# Nanobody mutants against a bacterial phosphotyrosine protein phosphatase

A histidine on a helix of this bacterial phosphotyrosine protein phosphatase marks the binding site, and the starting nanobody surrounds it with aromatic rings. Elsewhere the site offers acidic side chains and a hydrophobic patch.

Target sequence: MKKVLMVCSGNLDRSPTAAMVLAEMCAPMWVASAGTERWAKNKVTQELLEEADIICVMEDAHHRHIHKQFGPEHASKVVVLDVPDNYVCWDADLVRILKPKIRAALGLPTSQ

Starting nanobody: QWQLVESGGGLVQAGGSLRLSCTASGFTLSTKYVGWYRQTAGNEREWVAFIFRDGGTYYADSVKGRFTISRDNAKNTVYLQMNSLKPEDTAVYYCATNRFVRLINYAYWGQGTPVTVSS

The two are predicted to dock like this:
Amino acid sequence: MKKVLMVCSGNLDRSPTAAMVLAEMCAPMWVASAGTERWAKNKVTQELLEEADIICVMEDAHHRHIHKQFGPEHASKVVVLDVPDNYVCWDADLVRILKPKIRAALGLPTSQ
Amino acid sequence: QWQLVESGGGLVQAGGSLRLSCTASGFTLSTKYVGWYRQTAGNEREWVAFIFRDGGTYYADSVKGRFTISRDNAKNTVYLQMNSLKPEDTAVYYCATNRFVRLINYAYWGQGTPVTVSS
């Protein structure tokens, strides 16, 4: 079972929505979400990064943050989804853009 | 198929310079996070430098100010410029990237290019 961590800044909108979308696409799976900001709802920790097999971040800045704050050993597990901070959690438009981006980033087959 | 090929290693006196190249075939390297690593006999691989998709660069403390990682998109190549070389920089140098296929993180390494820095 693969362990996937979804990361955005605040852990309020993008990363929780991404975690739900992936869990629906690829059950059973361990999927969690976290944020990079000090005030994030569930803050990124060394333990979360170590547990994850794959770290999906929303922007390149999140990738650089993980490297800078937690060291180089996690950087190769990171993939960037390119999802801007323009959505509220569970937004239908956010779900719609996340599905193809997650499939492409993780090499998943196109849904039928 | 995906391949990475390093080149540019060799023998150099301390204080000298070398430029290593990592050329990709079968895929576009400029859209990838790419790392340089080095390894001495009997030791674990040591991270040296990373270049991120957006062009950001990071270096291990032991090489900061002496090494520069860069990318030439036209040549599908990542470089490691190594200046002010020390005997401690003697190692086999590898470039690496990764690919996710069906949730599996496949690492792709070059064959390595040996660098020897004589005192």

That histidine is the target's H67. Numbering runs sequentially along each chain and follows no antibody scheme. All structures and binding outcomes here come from computation rather than measurement. Each mutant is built on the running best, initially the starting nanobody, and compared with it.

1. The binder's F100, in CDR3, rests against the target's I54, K77, V79 and L106. What does the larger ring of F100W do? Prediction: The mutant ranks far lower and is set aside. No reliable bound arrangement emerges, perhaps because tryptophan is too bulky for this patch.

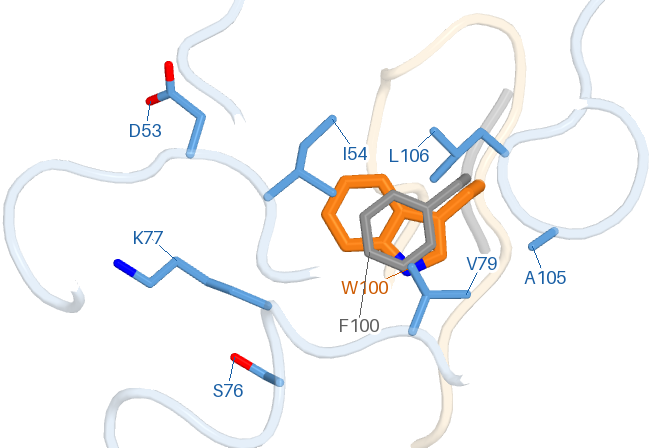
F100W near the target's I54, V79 and L106, with the old side chain gray, the new one orange and target residues blue. In every panel, a dashed line is a polar contact in that particular model; the text goes by what most predictions agree on, which may be fewer bonds.

2. In CDR3, the binder's N105 hydrogen-bonds to the backbone of the target's S76. How does N105P fare? Prediction: It is expected to be a much weaker binder and is dropped. The nanobody cannot be placed with confidence. Proline restricts the backbone and lacks an amide hydrogen, so it may distort the loop.

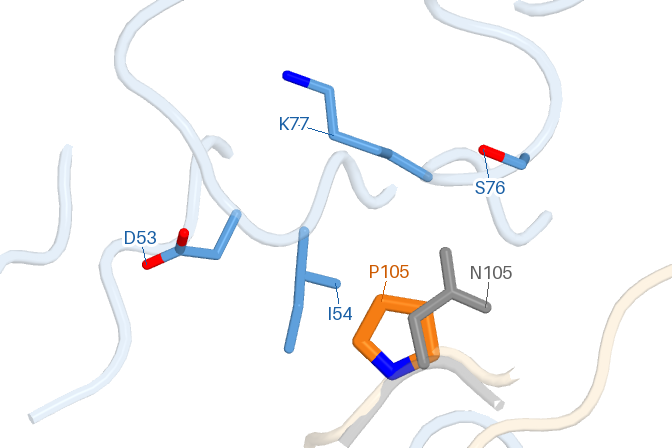
N105P beside the target's I54, S76 and K77.

3. The binder's Y58, in CDR2, lies against the target's R64 and H67. What if Y58D trades the ring for a short acid? Prediction: This mutant ranks higher and becomes the running best. D58 keeps contact with H67 and hydrogen-bonds to it, while the binder's R53 gains packing against the target's D60. A carboxylate plausibly suits this basic stretch of helix.

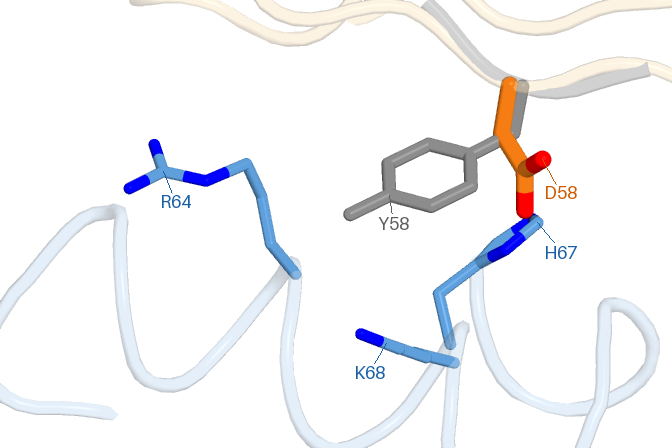
Y58D with the target's R64, H67 and K68.

4. Also in CDR2, the binder's F52 covers the target's H63, R64 and H67. What follows from the flexible amide of F52Q? Prediction: The mutation is predicted to destabilize the complex severely, so F52 stays. The mutant has no convincing binding mode, suggesting that this helix face needs the flat, nonpolar ring.

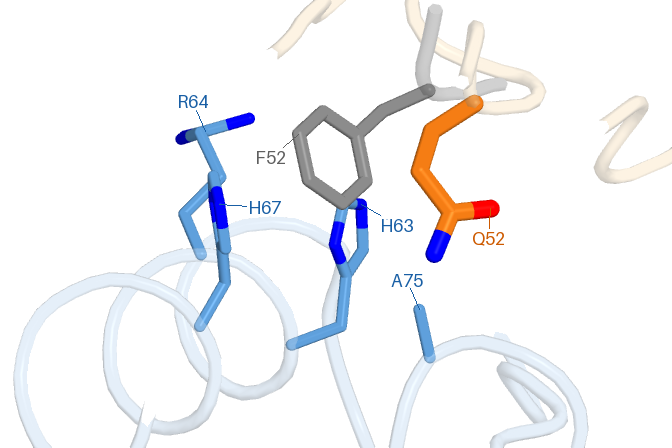
F52Q facing the target's H63, R64 and H67.

5. Return to the binder's F100, against the target's I54, K77, V79 and L106. Where does the small, polar F100S land? Prediction: It ranks lower and is not kept. Serine reaches only L106 of that group. The binder's N98 gains a hydrogen bond to the target's V78 backbone, and its N105 meets I54, but these apparently cannot repay the lost hydrophobic surface.

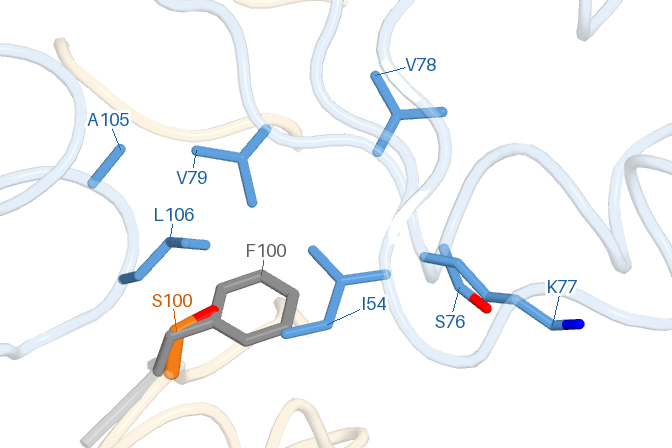
F100S among the target's I54, V79 and L106.

6. The binder's I104, in CDR3, only grazes the target's K2. What comes of shortening it with I104V? Prediction: The mutation is predicted to be tolerated, with no real gain, and I104 remains. Valine brushes K2 just as lightly, so the missing methyl group probably contributes little.

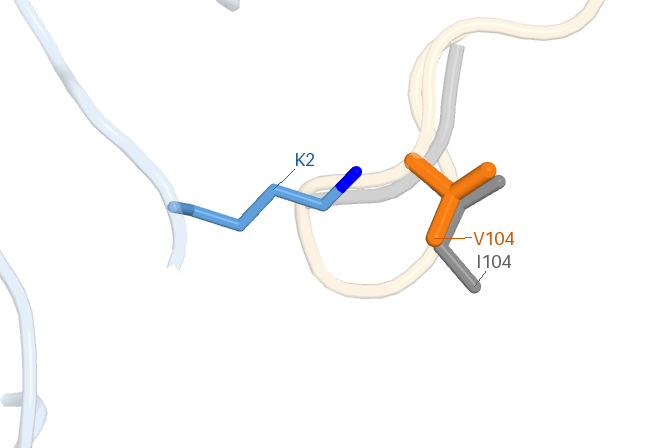
I104V next to the target's K2.

7. The binder's F100 still spans the target's I54, K77, V79 and L106. How does a branched aliphatic side chain, F100I, compare? Prediction: The mutant is expected to be a stronger binder and takes over as the running best. I100 holds I54, V79 and L106 without K77. Nearby, the binder's I104 settles against the target's K2, while the binder's Y33, N98 and L103 give up some contact. A compact hydrophobe may simply fit the patch better.

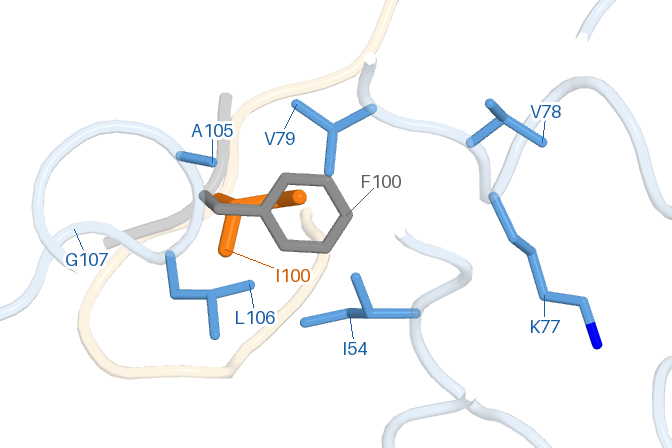
F100I with the target's I54, K77, V79 and L106.

8. By now the binder's N105 only skims the target's D53, I54, S76 and K77. What happens with N105A? Prediction: The mutation is predicted to stabilize the complex and is carried forward. The alanine nestles against I54. The binder's N98 regains a hydrogen bond to the S76 backbone, its Y33 shifts its packing from the target's S76 to A75, and its I104 eases off the target's K2. A methyl group likely suits I54 better than a loosely engaged amide does.

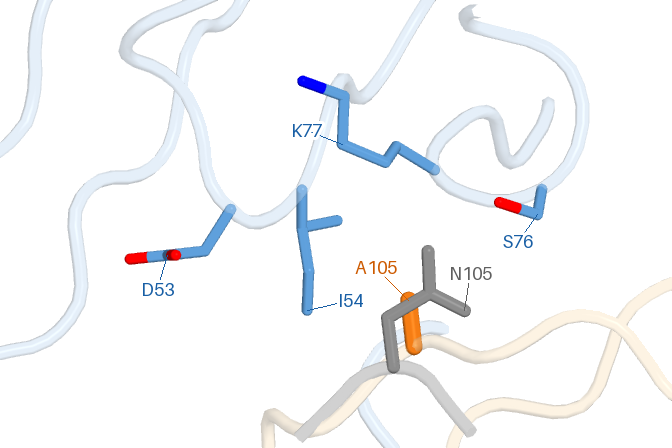
N105A near the target's D53, I54, S76 and K77.

9. In CDR1, the binder's Y33 leans on the target's H63 and A75 and hydrogen-bonds to the S76 backbone. What does Y33N bring? Prediction: This is expected to be a weaker binder, so tyrosine stays. N33 touches H63 and hydrogen-bonds to it, but seems too short to bridge to A75 and S76.

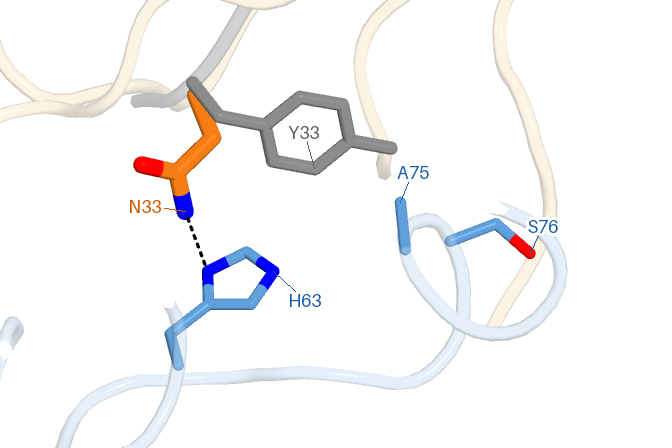
Y33N beside the target's H63, A75 and S76.

10. The binder's F52 sits on the target's H63, R64 and H67. What is the effect of adding a hydroxyl with F52Y? Prediction: The mutant ranks far lower and is discarded. Yet Y52 keeps those neighbours and adds a hydrogen bond to H67, while the binder's F50 exchanges the target's H63 for P72. The contacts do not explain so large a drop.

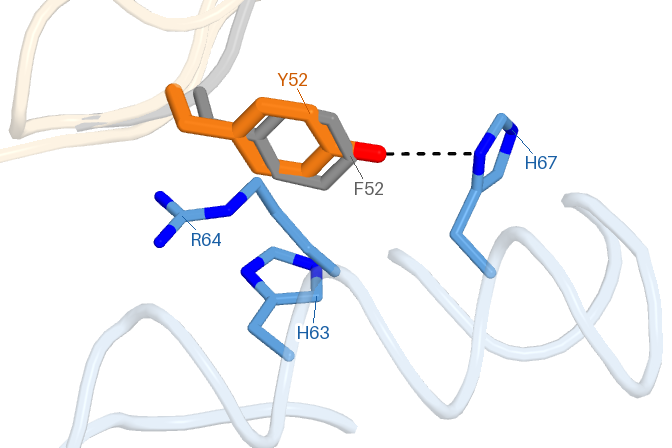
F52Y with the target's H63, R64 and H67.

11. The binder's T31, in CDR1, makes no lasting contact with the target. What of the long, positive side chain of T31R? Prediction: It ranks about level, and the running best is unchanged. R31 forms a salt bridge with the target's D82, but the cost of ordering and desolvating arginine may cancel the benefit.

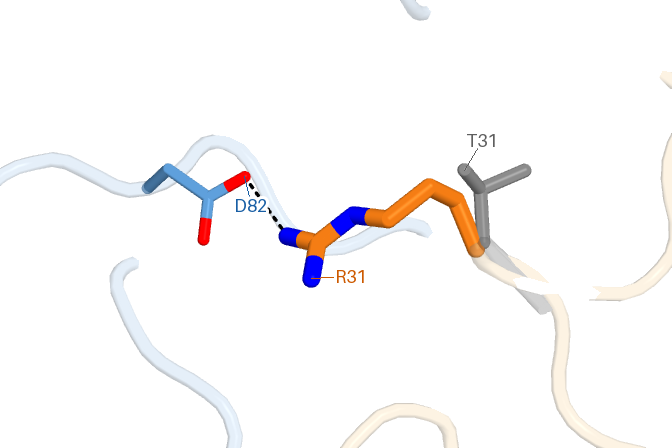
T31R and the target's D82.

12. Next door, the binder's K32 also lacks a consistent partner on the target. How does K32H do? Prediction: The mutation is predicted to be neutral and is not adopted. Histidine finds no steady partner either, which probably explains the indifference.

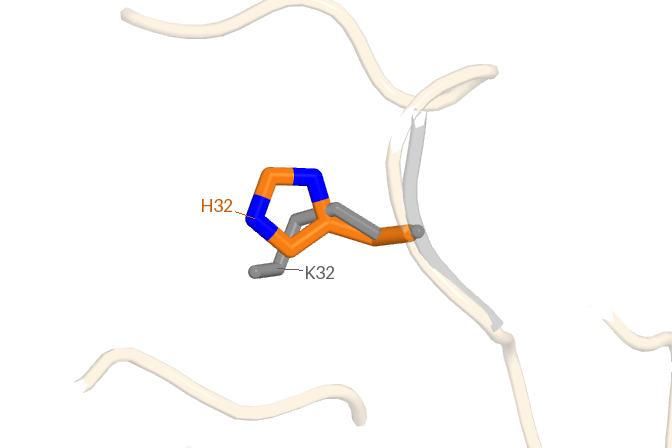
K32H, with no target residue near enough to be drawn.

13. Consider again the binder's F52, over the target's H63, R64 and H67. What if F52L makes it aliphatic? Prediction: The change is predicted to be highly damaging, and F52 is retained. No dependable bound structure results. Hydrophobicity alone appears insufficient here without the shape of the ring.

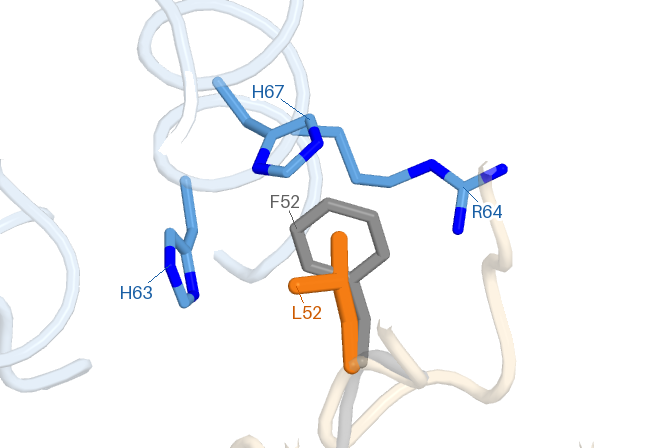
F52L laid onto the running best's pose, with the target's H63, R64 and H67.

14. The binder's R53, in CDR2, forms salt bridges with the target's D60 and D82 and lies along D60 and V80. Where does R53Y rank? Prediction: Far lower, so arginine stays. Y53 touches D60, and both its backbone and that of the binder's D54 hydrogen-bond to that residue. Its salt bridges are gone, however, and a bulky neutral ring is probably a poor match for this acidic spot.

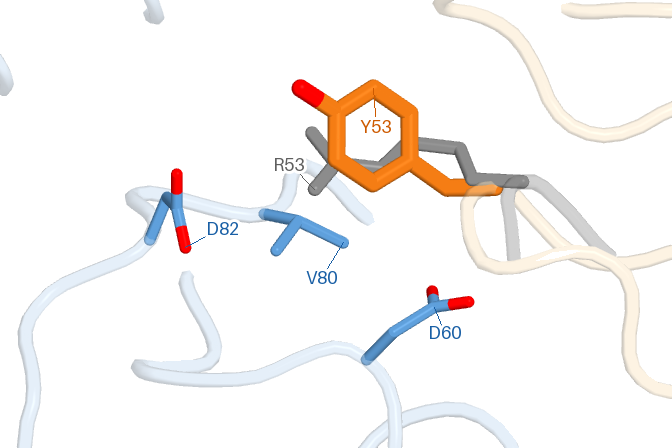
R53Y among the target's D60, V80 and D82.

15. The binder's I100 contacts the target's I54, V79 and L106. What does trimming it with I100V change? Prediction: The mutation is predicted to be tolerated, ranking about the same, and I100 is kept. Valine touches only L106, as serine does, so contacts alone do not explain their different outcomes. Its branched, nonpolar character may be enough.

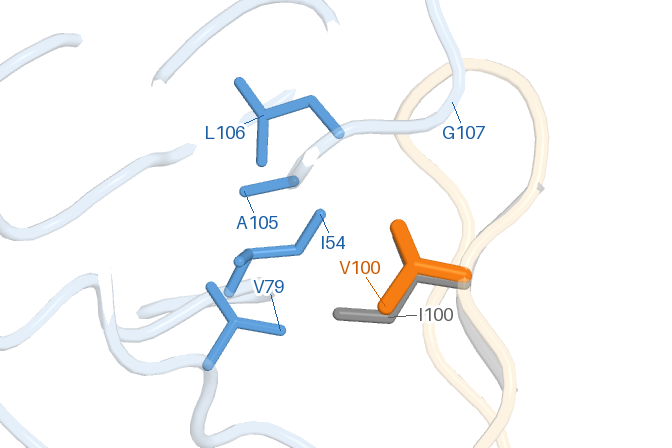
I100V near the target's I54, V79 and L106.

16. The binder's R53 still pairs with the target's D60 and D82, beside V80. How does the much smaller R53S fare? Prediction: It is predicted to destabilize the complex and is left behind. Serine hydrogen-bonds to D60 but loses D82 and V80. As with tyrosine, the missing positive charge is the likely cost.

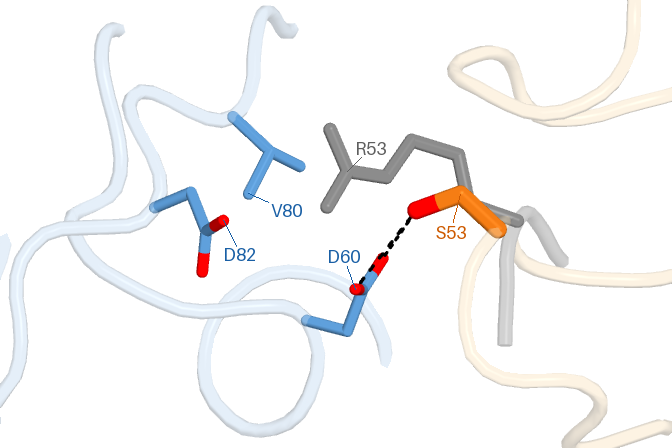
R53S with the target's D60, V80 and D82.

The best design overall carries Y58D, F100I and N105A. It ranks far higher than the starting nanobody, and its interface is predicted with confidence.

Final nanobody: QWQLVESGGGLVQAGGSLRLSCTASGFTLSTKYVGWYRQTAGNEREWVAFIFRDGGTDYADSVKGRFTISRDNAKNTVYLQMNSLKPEDTAVYYCATNRIVRLIAYAYWGQGTPVTVSS

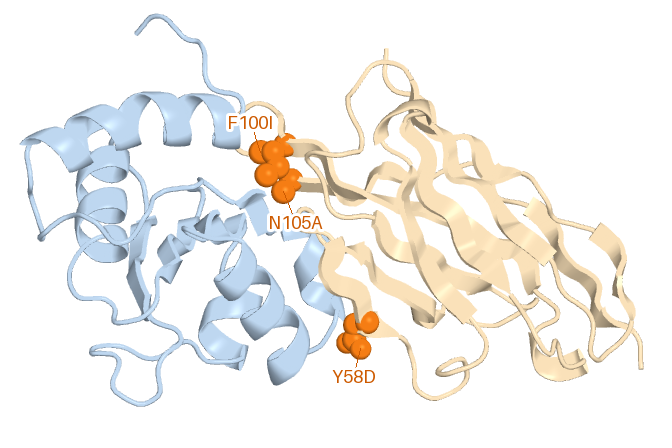
The whole final complex, with the target pale blue, the binder pale orange and the side chains that differ from the start as orange spheres.

What, then, does this target want from a binder? Along its helix bearing H63, R64 and H67, the predictions favor phenylalanine at binder position 52, tyrosine at 33 and aspartate at 58, alongside the untested W47 and F50. At the target's acidic D60 and D82, they favor the binder's R53.

On the target's hydrophobic I54, V79 and L106, they favor isoleucine or valine at binder position 100 and a small alanine at 105. The binder's R102 and L103, also untested, tie CDR3 to the target's backbone around L106, and its N98 hydrogen-bonds to the backbone of the target's S76 and V78.

In the binder, the predictions argue against tryptophan or serine at 100, proline at 105, asparagine at 33, losing the charge at 53, and replacing F52 even with tyrosine or leucine. The mutations tried at 31, 32 and 104 make little difference, and an added hydrogen bond or salt bridge does not by itself promise stronger predicted binding.